Substitutions in a nanobody designed against an actinomycete HIT domain protein

The target was a HIT domain-containing protein from Actinomycetes, and the sequence used may represent one domain of it. The site lay along a strand and its neighboring loops and helices.

Target sequence: MLVDGCVFCQIVARRAPAQIIHEWPDALAIVPLQPVAPGHLLVLPVQHVRDFMADPAVTAAVALRAAEIAHRPCNLIASAGGAATQTVWHLHLHVVPRRSGDGLALPWSGSPEPAPAGGEEPDHG

Starting nanobody sequence: EVQLVESGGGVVQPGGSLRLSCVASRITLGESNNAWYRQTPGNQRDWLATILRNGNTYYADSVKGRFTVSRDNAKNTVYLQMNSLRPEDTALYYCRDLTGNYWGQGTLVTVSS

Folding the sequences together gives this model.
């Protein structure tokens, strides 16, 4: 079912433009408007669901399609909620190609932490 | 009415090469995203390759390195160059305009001794 206020629904219906790489019966692969790396793709369901938790069966189908189109090495990223940077409320999985030294941060790869005056180390033996 | 017509299919020996063509009428392929698919009897159409409006190309793993998609905007034609063909490449090959969601009728490729 199409949702009129959803840009991804409009793209699925061909009512809005997008760089479409491939369409499965249940999903669509497109190039994001501001790719972060060469080959960055979004894979999204034809069905409108808000995020990856709203309908796990739809999420599983979209993840299968992302896995079919992705090439190693890459990250597969889904975000739910504004604090996780979701801005379009239609599920989409980012396939982000990676290369050594590409400068793309992950949560565990760390922000710089300026611990300027390095506090005292705990005194343990 | 938008029409896509594939050609260039035929019988070829294993290891051989073919170039498929897809000519469009009533749409401009250079302003569109174009793709190639193939289908064997009883199966879904498998995606092979896409060329975007900007010229960037994407390939399925099964054909990467053997097949090349290209477009000649002056001839309003998209091509699929198929090299190192194998019997499992035997299929009906379709072009598709992804922007308008149009399909061609297909051209048959048979890879056999």
């Amino acid at each position: 079912m199409l949702v009129d206020g959803c840009v991804f629904c409009q793209i699925v219906a061909r009512r809005a433009p997008a760089q479409i790489i491939h369409e499965w019966p249940d999903a669509l692969a497109i190039v994001p408007l501001q790719p972060v790396a060469p080959g960055h793709l979004l894979v999204l369901p034809v069905q409108h669901v808000r995020d990856f938790m709203a309908d796990p069966a739809v999420t599983a189908a979209v993840a299968l399609r992302a896995a079919e189109i992705a090439h190693r090495p890459c990250n597969l990223i889904a975000s739910a909620g504004g604090a996780a940077t979701q801005t379009v409320w239609h599920l989409h999985l980012h396939v982000v190609p990676r290369r050594s030294g590409d400068g793309l941060a992950l949560p565990w790869s760390g922000s710089p932490e300026p611990a300027p005056a390095g506090g005292e180390e705990p005194d343990h033996g | 009415e938008v029409q896509l017509v594939e050609s260039g299919g035929g019988v070829v020996q294993p290891g051989g090469s073919l170039r498929l063509s897809c000519v469009a009428s009533r749409i401009t392929l250079g302003e569109s995203n174009n793709a190639w698919y193939r289908q064997t009897p009883g199966n879904q159409r498998d995606w092979l390759a896409t060329i975007l409006r900007n010229g960037n190309t994407y390939y399925a793993d099964s054909v990467k390195g053997r097949f090349t998609v290209s477009r000649d905007n002056a001839k309003n034609t998209v091509y699929l160059q198929m090299n190192s063909l194998r019997p499992e490449d035997t299929a009906l090959y379709y072009c598709r305009d992804l922007t308008g969601n149009y399909w061609g009728q297909g051209t048959l490729v048979t890879v056999s001794s």

Residues are numbered sequentially along each chain, not by an antibody scheme. The target site comprised I21, H22, E23 and L41 in strands, V12 and I69 in helices, and R14, A18, Q19, I20, V31, G39 and H71 in loops. All structures and outcomes described here were computational predictions, and none was measured in a laboratory. Each variant of the binder was made from, and compared with, the best design so far, called the parent.

The first substitution, N101R, replaced a CDR3 asparagine that only grazed target R14 and E23. The binder bearing it outperformed the starting design in the prediction and became the parent. R101 formed a salt bridge with target E23, hydrogen-bonded to the V12 backbone and lay against R14. These gains apparently outweighed the like charge of R14 and the loss of a hydrogen bond from binder R96 to the target E23 backbone.

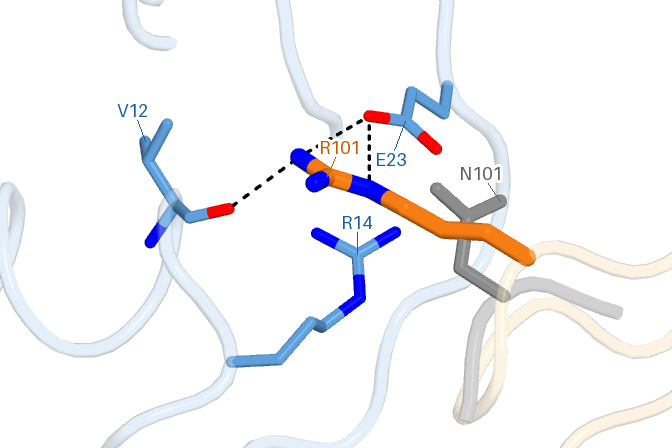
N101R with target V12, R14 and E23, showing the old side chain in gray, the new one in orange and target residues in blue. Dashes in these pictures mark polar contacts in a single prediction; a bond that most other predictions lack is treated as absent in the text.

N54K and Y58G were combined in CDR2, where N54 had brushed target Q19 and Y58 had rested on I21 and L41. The prediction suggested that this variant may well bind far less tightly than the parent. It could not be placed reliably on the target. Losing the aromatic ring was a plausible cause, but the two effects were not separated.

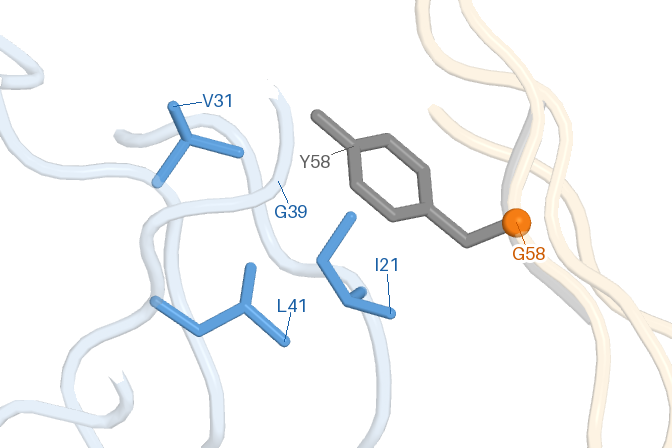
Y58G superposed on the parent's pose, with target I21, V31, G39 and L41.

L98F enlarged a CDR3 residue that contacted target I20 and I21 and hydrogen-bonded through its backbone to R14. Predicted binding moved sharply downward. No dependable binding mode emerged, possibly because this parent could not accommodate the ring.

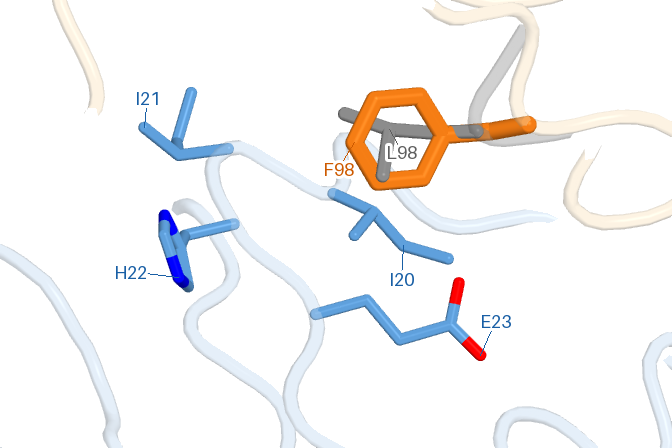
L98F with target I20, I21, H22 and E23.

T50V altered a CDR2 threonine that lay against target I21 and hydrogen-bonded to its backbone. Modelled binding trailed far behind that of the parent, and the binder's position became uncertain. Valine has nearly the shape of threonine but no hydroxyl, which pointed to the hydrogen bond as the important feature.

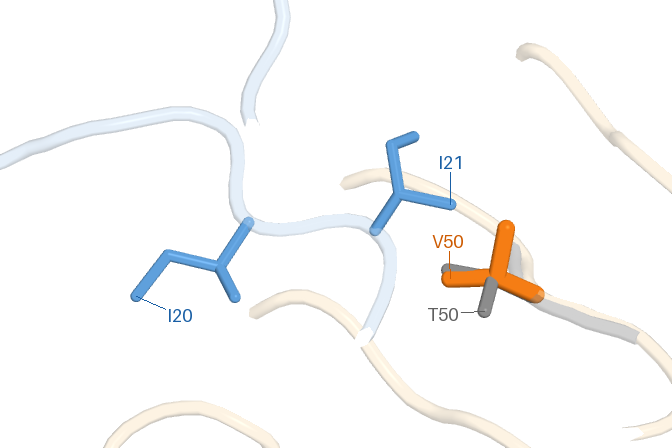
T50V superposed on the parent's pose, with target I20 and I21.

N54L replaced the asparagine in light contact with target Q19. Per the model, it probably impaired recognition of the target. L54 made no lasting contact, and a polar amide may have suited the neighboring glutamine better.

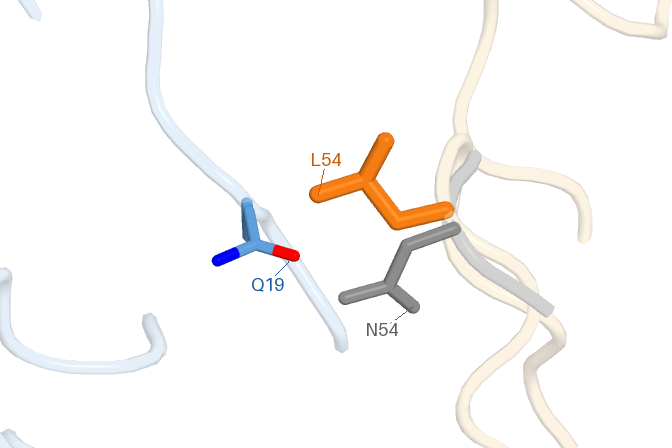
N54L with target Q19.

Y58W and L98S changed the tyrosine over target I21 and L41 and the leucine over I20 and I21. The binder bearing both was predicted to underperform the parent by a wide margin, with no well-defined complex. The bulkier ring, the loss of leucine's nonpolar surface, or both could have been responsible.

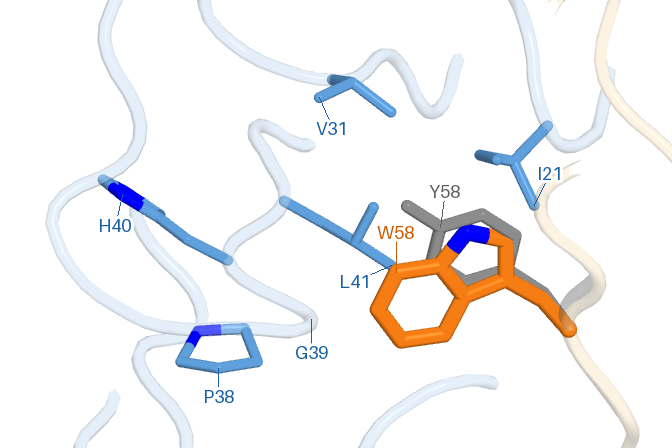
Y58W superposed on the parent's pose, with target residues including I21, V31 and L41.

Y58D exchanged the same tyrosine, still on target I21 and L41, for a short acid. Taken alone, it was expected to make binding much weaker than the parent's. No reliable placement was found, probably because a carboxylate covers little of this nonpolar patch and is costly to bury.

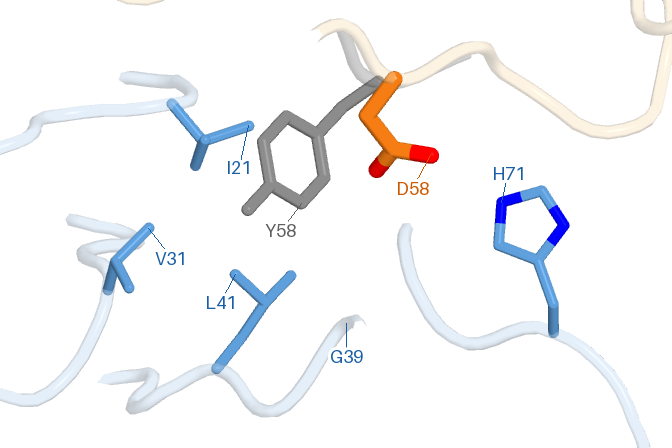
Y58D superposed on the parent's pose, with target residues including I21, V31 and L41.

L52S and L98D replaced two leucines, one in CDR2 touching target Q19 and I21, the other touching I20 and I21. The direction of computed binding was steeply downward, and the complex was poorly defined. Both substitutions removed nonpolar cover from I21, a likely cost that could not be assigned to either alone.

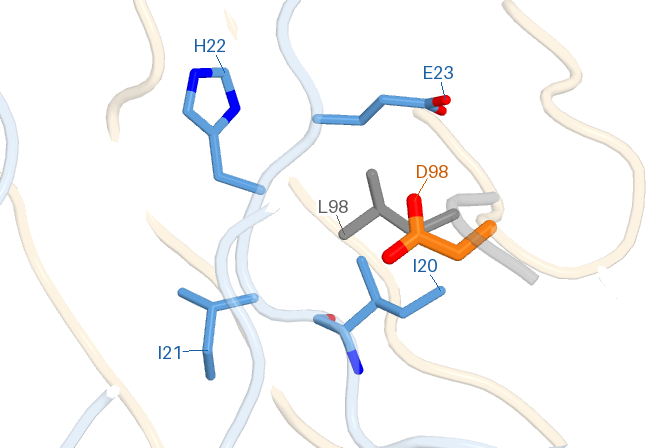
L98D superposed on the parent's pose, with target I20, I21, H22 and E23.

N33S was paired with L52I. N33, in CDR1, had hydrogen-bonded to the target A18 backbone, while L52 had contacted Q19 and I21. Predicted binding surpassed that of the parent, and both substitutions were carried forward. S33 lay against target I20 and hydrogen-bonded to its backbone, I52 retained contact with Q19, and the backbone of binder R53 gained a hydrogen bond to Q19. Together, the new side chains may have let the loops settle more closely on this segment.

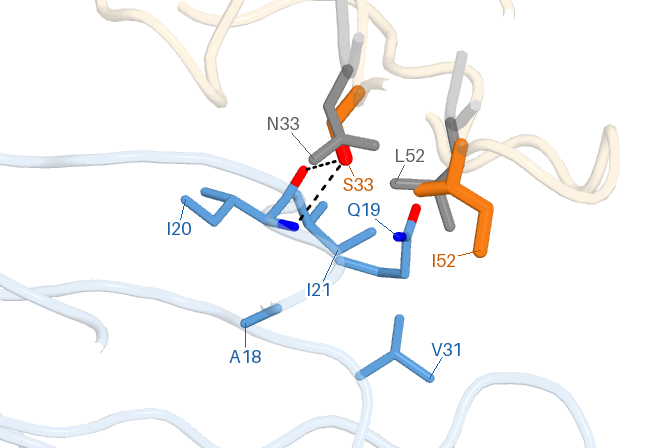
N33S and L52I with target A18, Q19, I20, I21 and V31.

L98F was then made in the new parent, where L98 contacted target I20, I21 and H22. According to the model, it probably enhanced recognition, and it was retained. F98 kept the same partners and the backbone hydrogen bond to target R14, perhaps covering the surface more fully. The contrast with the earlier L98F variant suggested that the changes at binder positions 33 and 52 helped accommodate the ring, although the contacts did not show how.

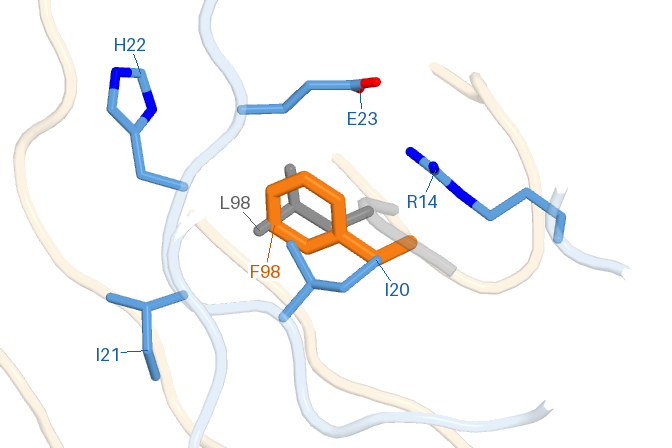
L98F with target R14, I20, I21, H22 and E23.

S32G and T50I changed a CDR1 serine at the fringe of target A18 and Q19 and the threonine bonded to the I21 backbone. In the prediction, this binder greatly underperformed the parent and had no reliable orientation. Loss of the threonine hydroxyl would fit the T50V result, though added flexibility from glycine could have contributed.

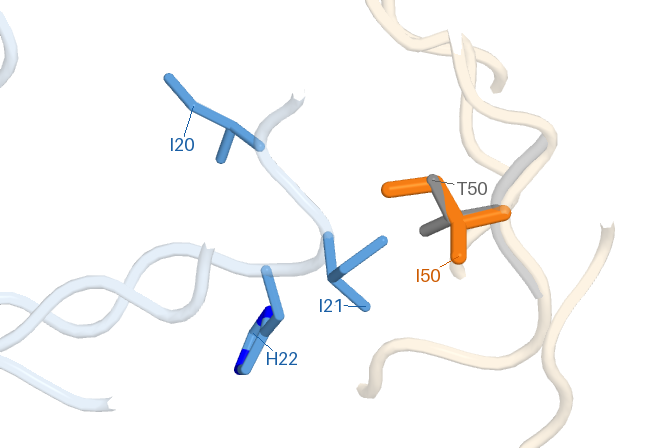
T50I superposed on the parent's pose, with target I20, I21 and H22.

R53S shortened a CDR2 residue whose backbone hydrogen-bonded to target Q19. As modelled, this variant may well bind as tightly as the parent, which was kept. S53 preserved the backbone bond and added another hydrogen bond to Q19 without evident benefit, suggesting that the side chain mattered little here.

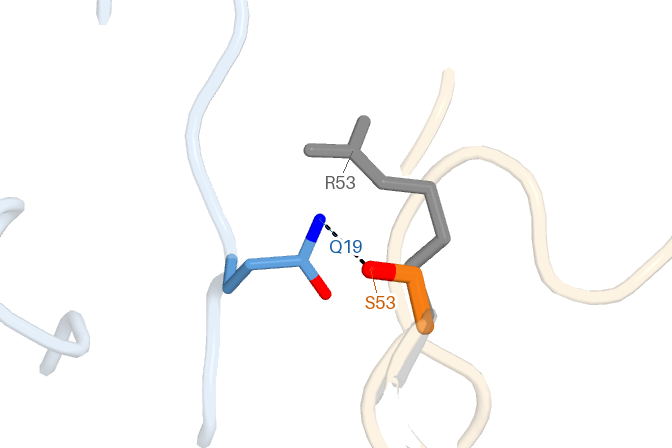
R53S with target Q19.

I52L restored leucine where isoleucine contacted target Q19 and V31. Predicted binding shifted downward. L52 retained only V31, while binder Y58 lost its packing against V31 and binder D61 its packing against target H71. This reversion isolated a benefit of isoleucine in this background, perhaps because its branching near the backbone helped seat the wider interface.

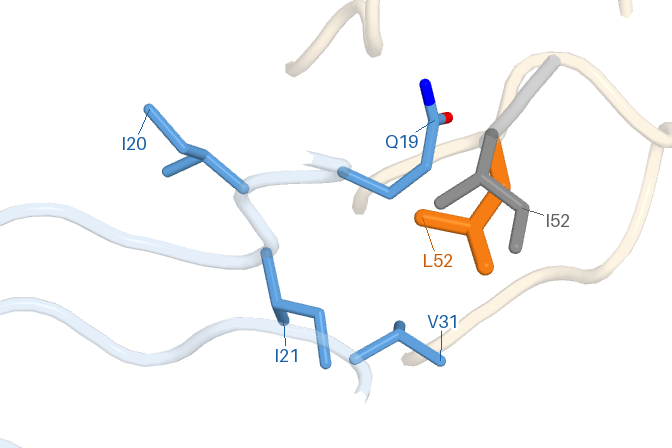
I52L with target Q19, I20, I21 and V31.

F98M and T99I were combined in CDR3, where F98 covered target I20, I21 and H22 and T99 skimmed R14. Computed binding resembled that of the parent, and the pair was not adopted. M98 lost contact with I21, whereas I99 touched I20 and made a backbone hydrogen bond to R14. Binder S33 gained a hydrogen bond to target Q19, binder R96 no longer lay near target R14, and binder R101 lost its bond to target V12. Gains and losses may have cancelled.

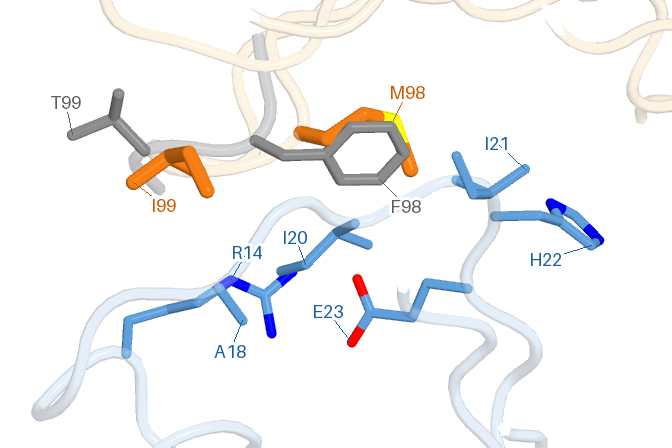
F98M and T99I with target R14, A18, I20, I21, H22 and E23.

R101N reverted the arginine that paired with target E23 and bonded to the V12 backbone. Per the model, recognition was probably impaired. N101 held no persistent contact, consistent with asparagine being uncharged and too short to reach these partners.

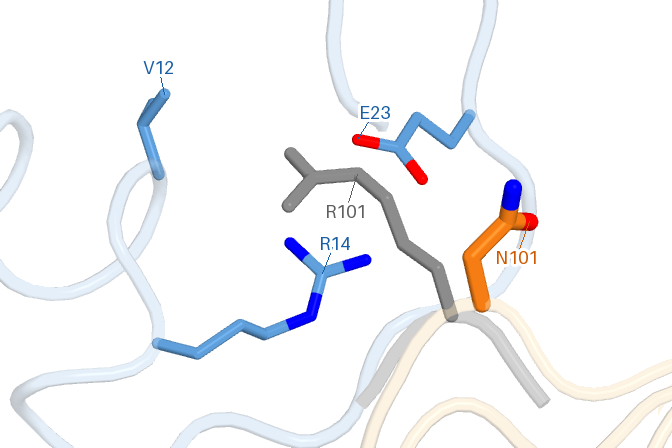
R101N with target V12, R14 and E23.

R101D reversed the charge of the same arginine, which lay near target R14 as well as E23 and V12. The resulting binder was predicted to underperform the parent. D101 found no stable partner, not even R14, suggesting that reaching E23 and V12 mattered more than relieving the like-charge contact.

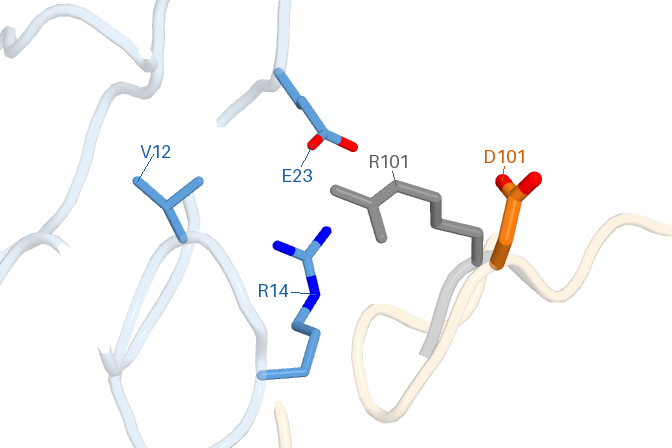
R101D with target V12, R14 and E23.

T50L placed leucine where threonine contacted target I21 and bonded to its backbone. On this prediction, the variant may well bind far less tightly than the parent. Its position on the target was unresolved, as with valine and isoleucine, again implicating the missing hydroxyl.

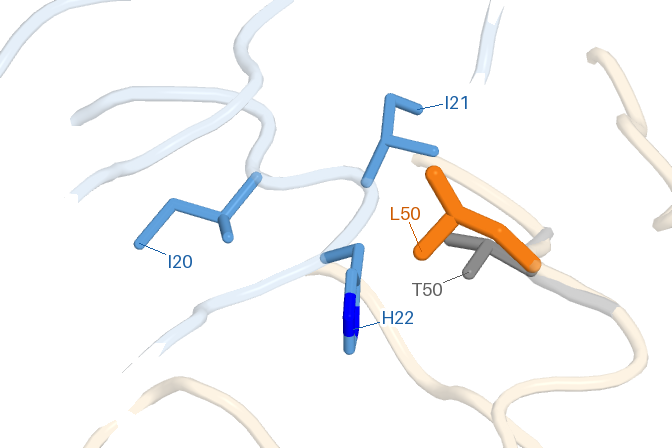
T50L superposed on the parent's pose, with target I20, I21 and H22.

The best design overall carried N33S, L52I, L98F and N101R. Its predicted binding was far better than that of the starting nanobody, and its interface was modelled with moderate confidence.

Final sequence: EVQLVESGGGVVQPGGSLRLSCVASRITLGESSNAWYRQTPGNQRDWLATIIRNGNTYYADSVKGRFTVSRDNAKNTVYLQMNSLRPEDTALYYCRDFTGRYWGQGTLVTVSS

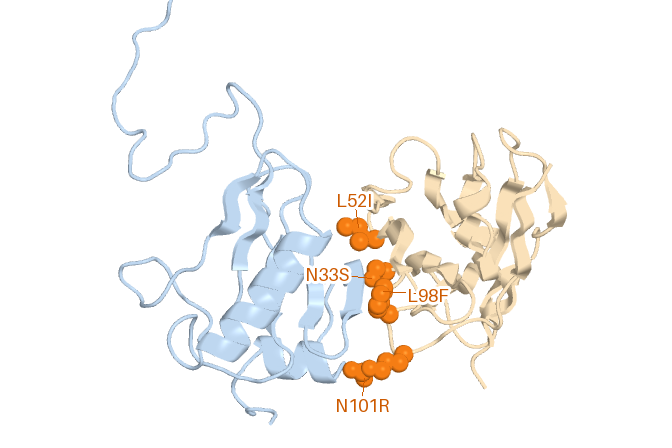
The final complex, with the target in pale blue, the binder in pale orange and side chains that differ from the start as orange spheres.

The predictions favored a binder that surrounded target I21 with nonpolar side chains while hydrogen-bonding to the nearby backbone. On the binder, this meant threonine at 50 for the I21 backbone, tyrosine at 58 over I21, V31 and L41, and isoleucine at 52 against Q19 and V31. Position 98 suited a large hydrophobic residue, with phenylalanine favored only once S33 and I52 were present; the separate value of S33 was not tested. A long, positive arginine at 101 was preferred for reaching target E23 and V12, while position 53 tolerated serine. Binder Y37, W47, Y59 and D61 were never varied but together engaged target I21, H22, I69 and H71. The predictions disfavored purely aliphatic residues at 50, leucine at 54, aspartate at 58 and short side chains at 101, as well as the combinations that replaced Y58 or put a small polar residue at 98.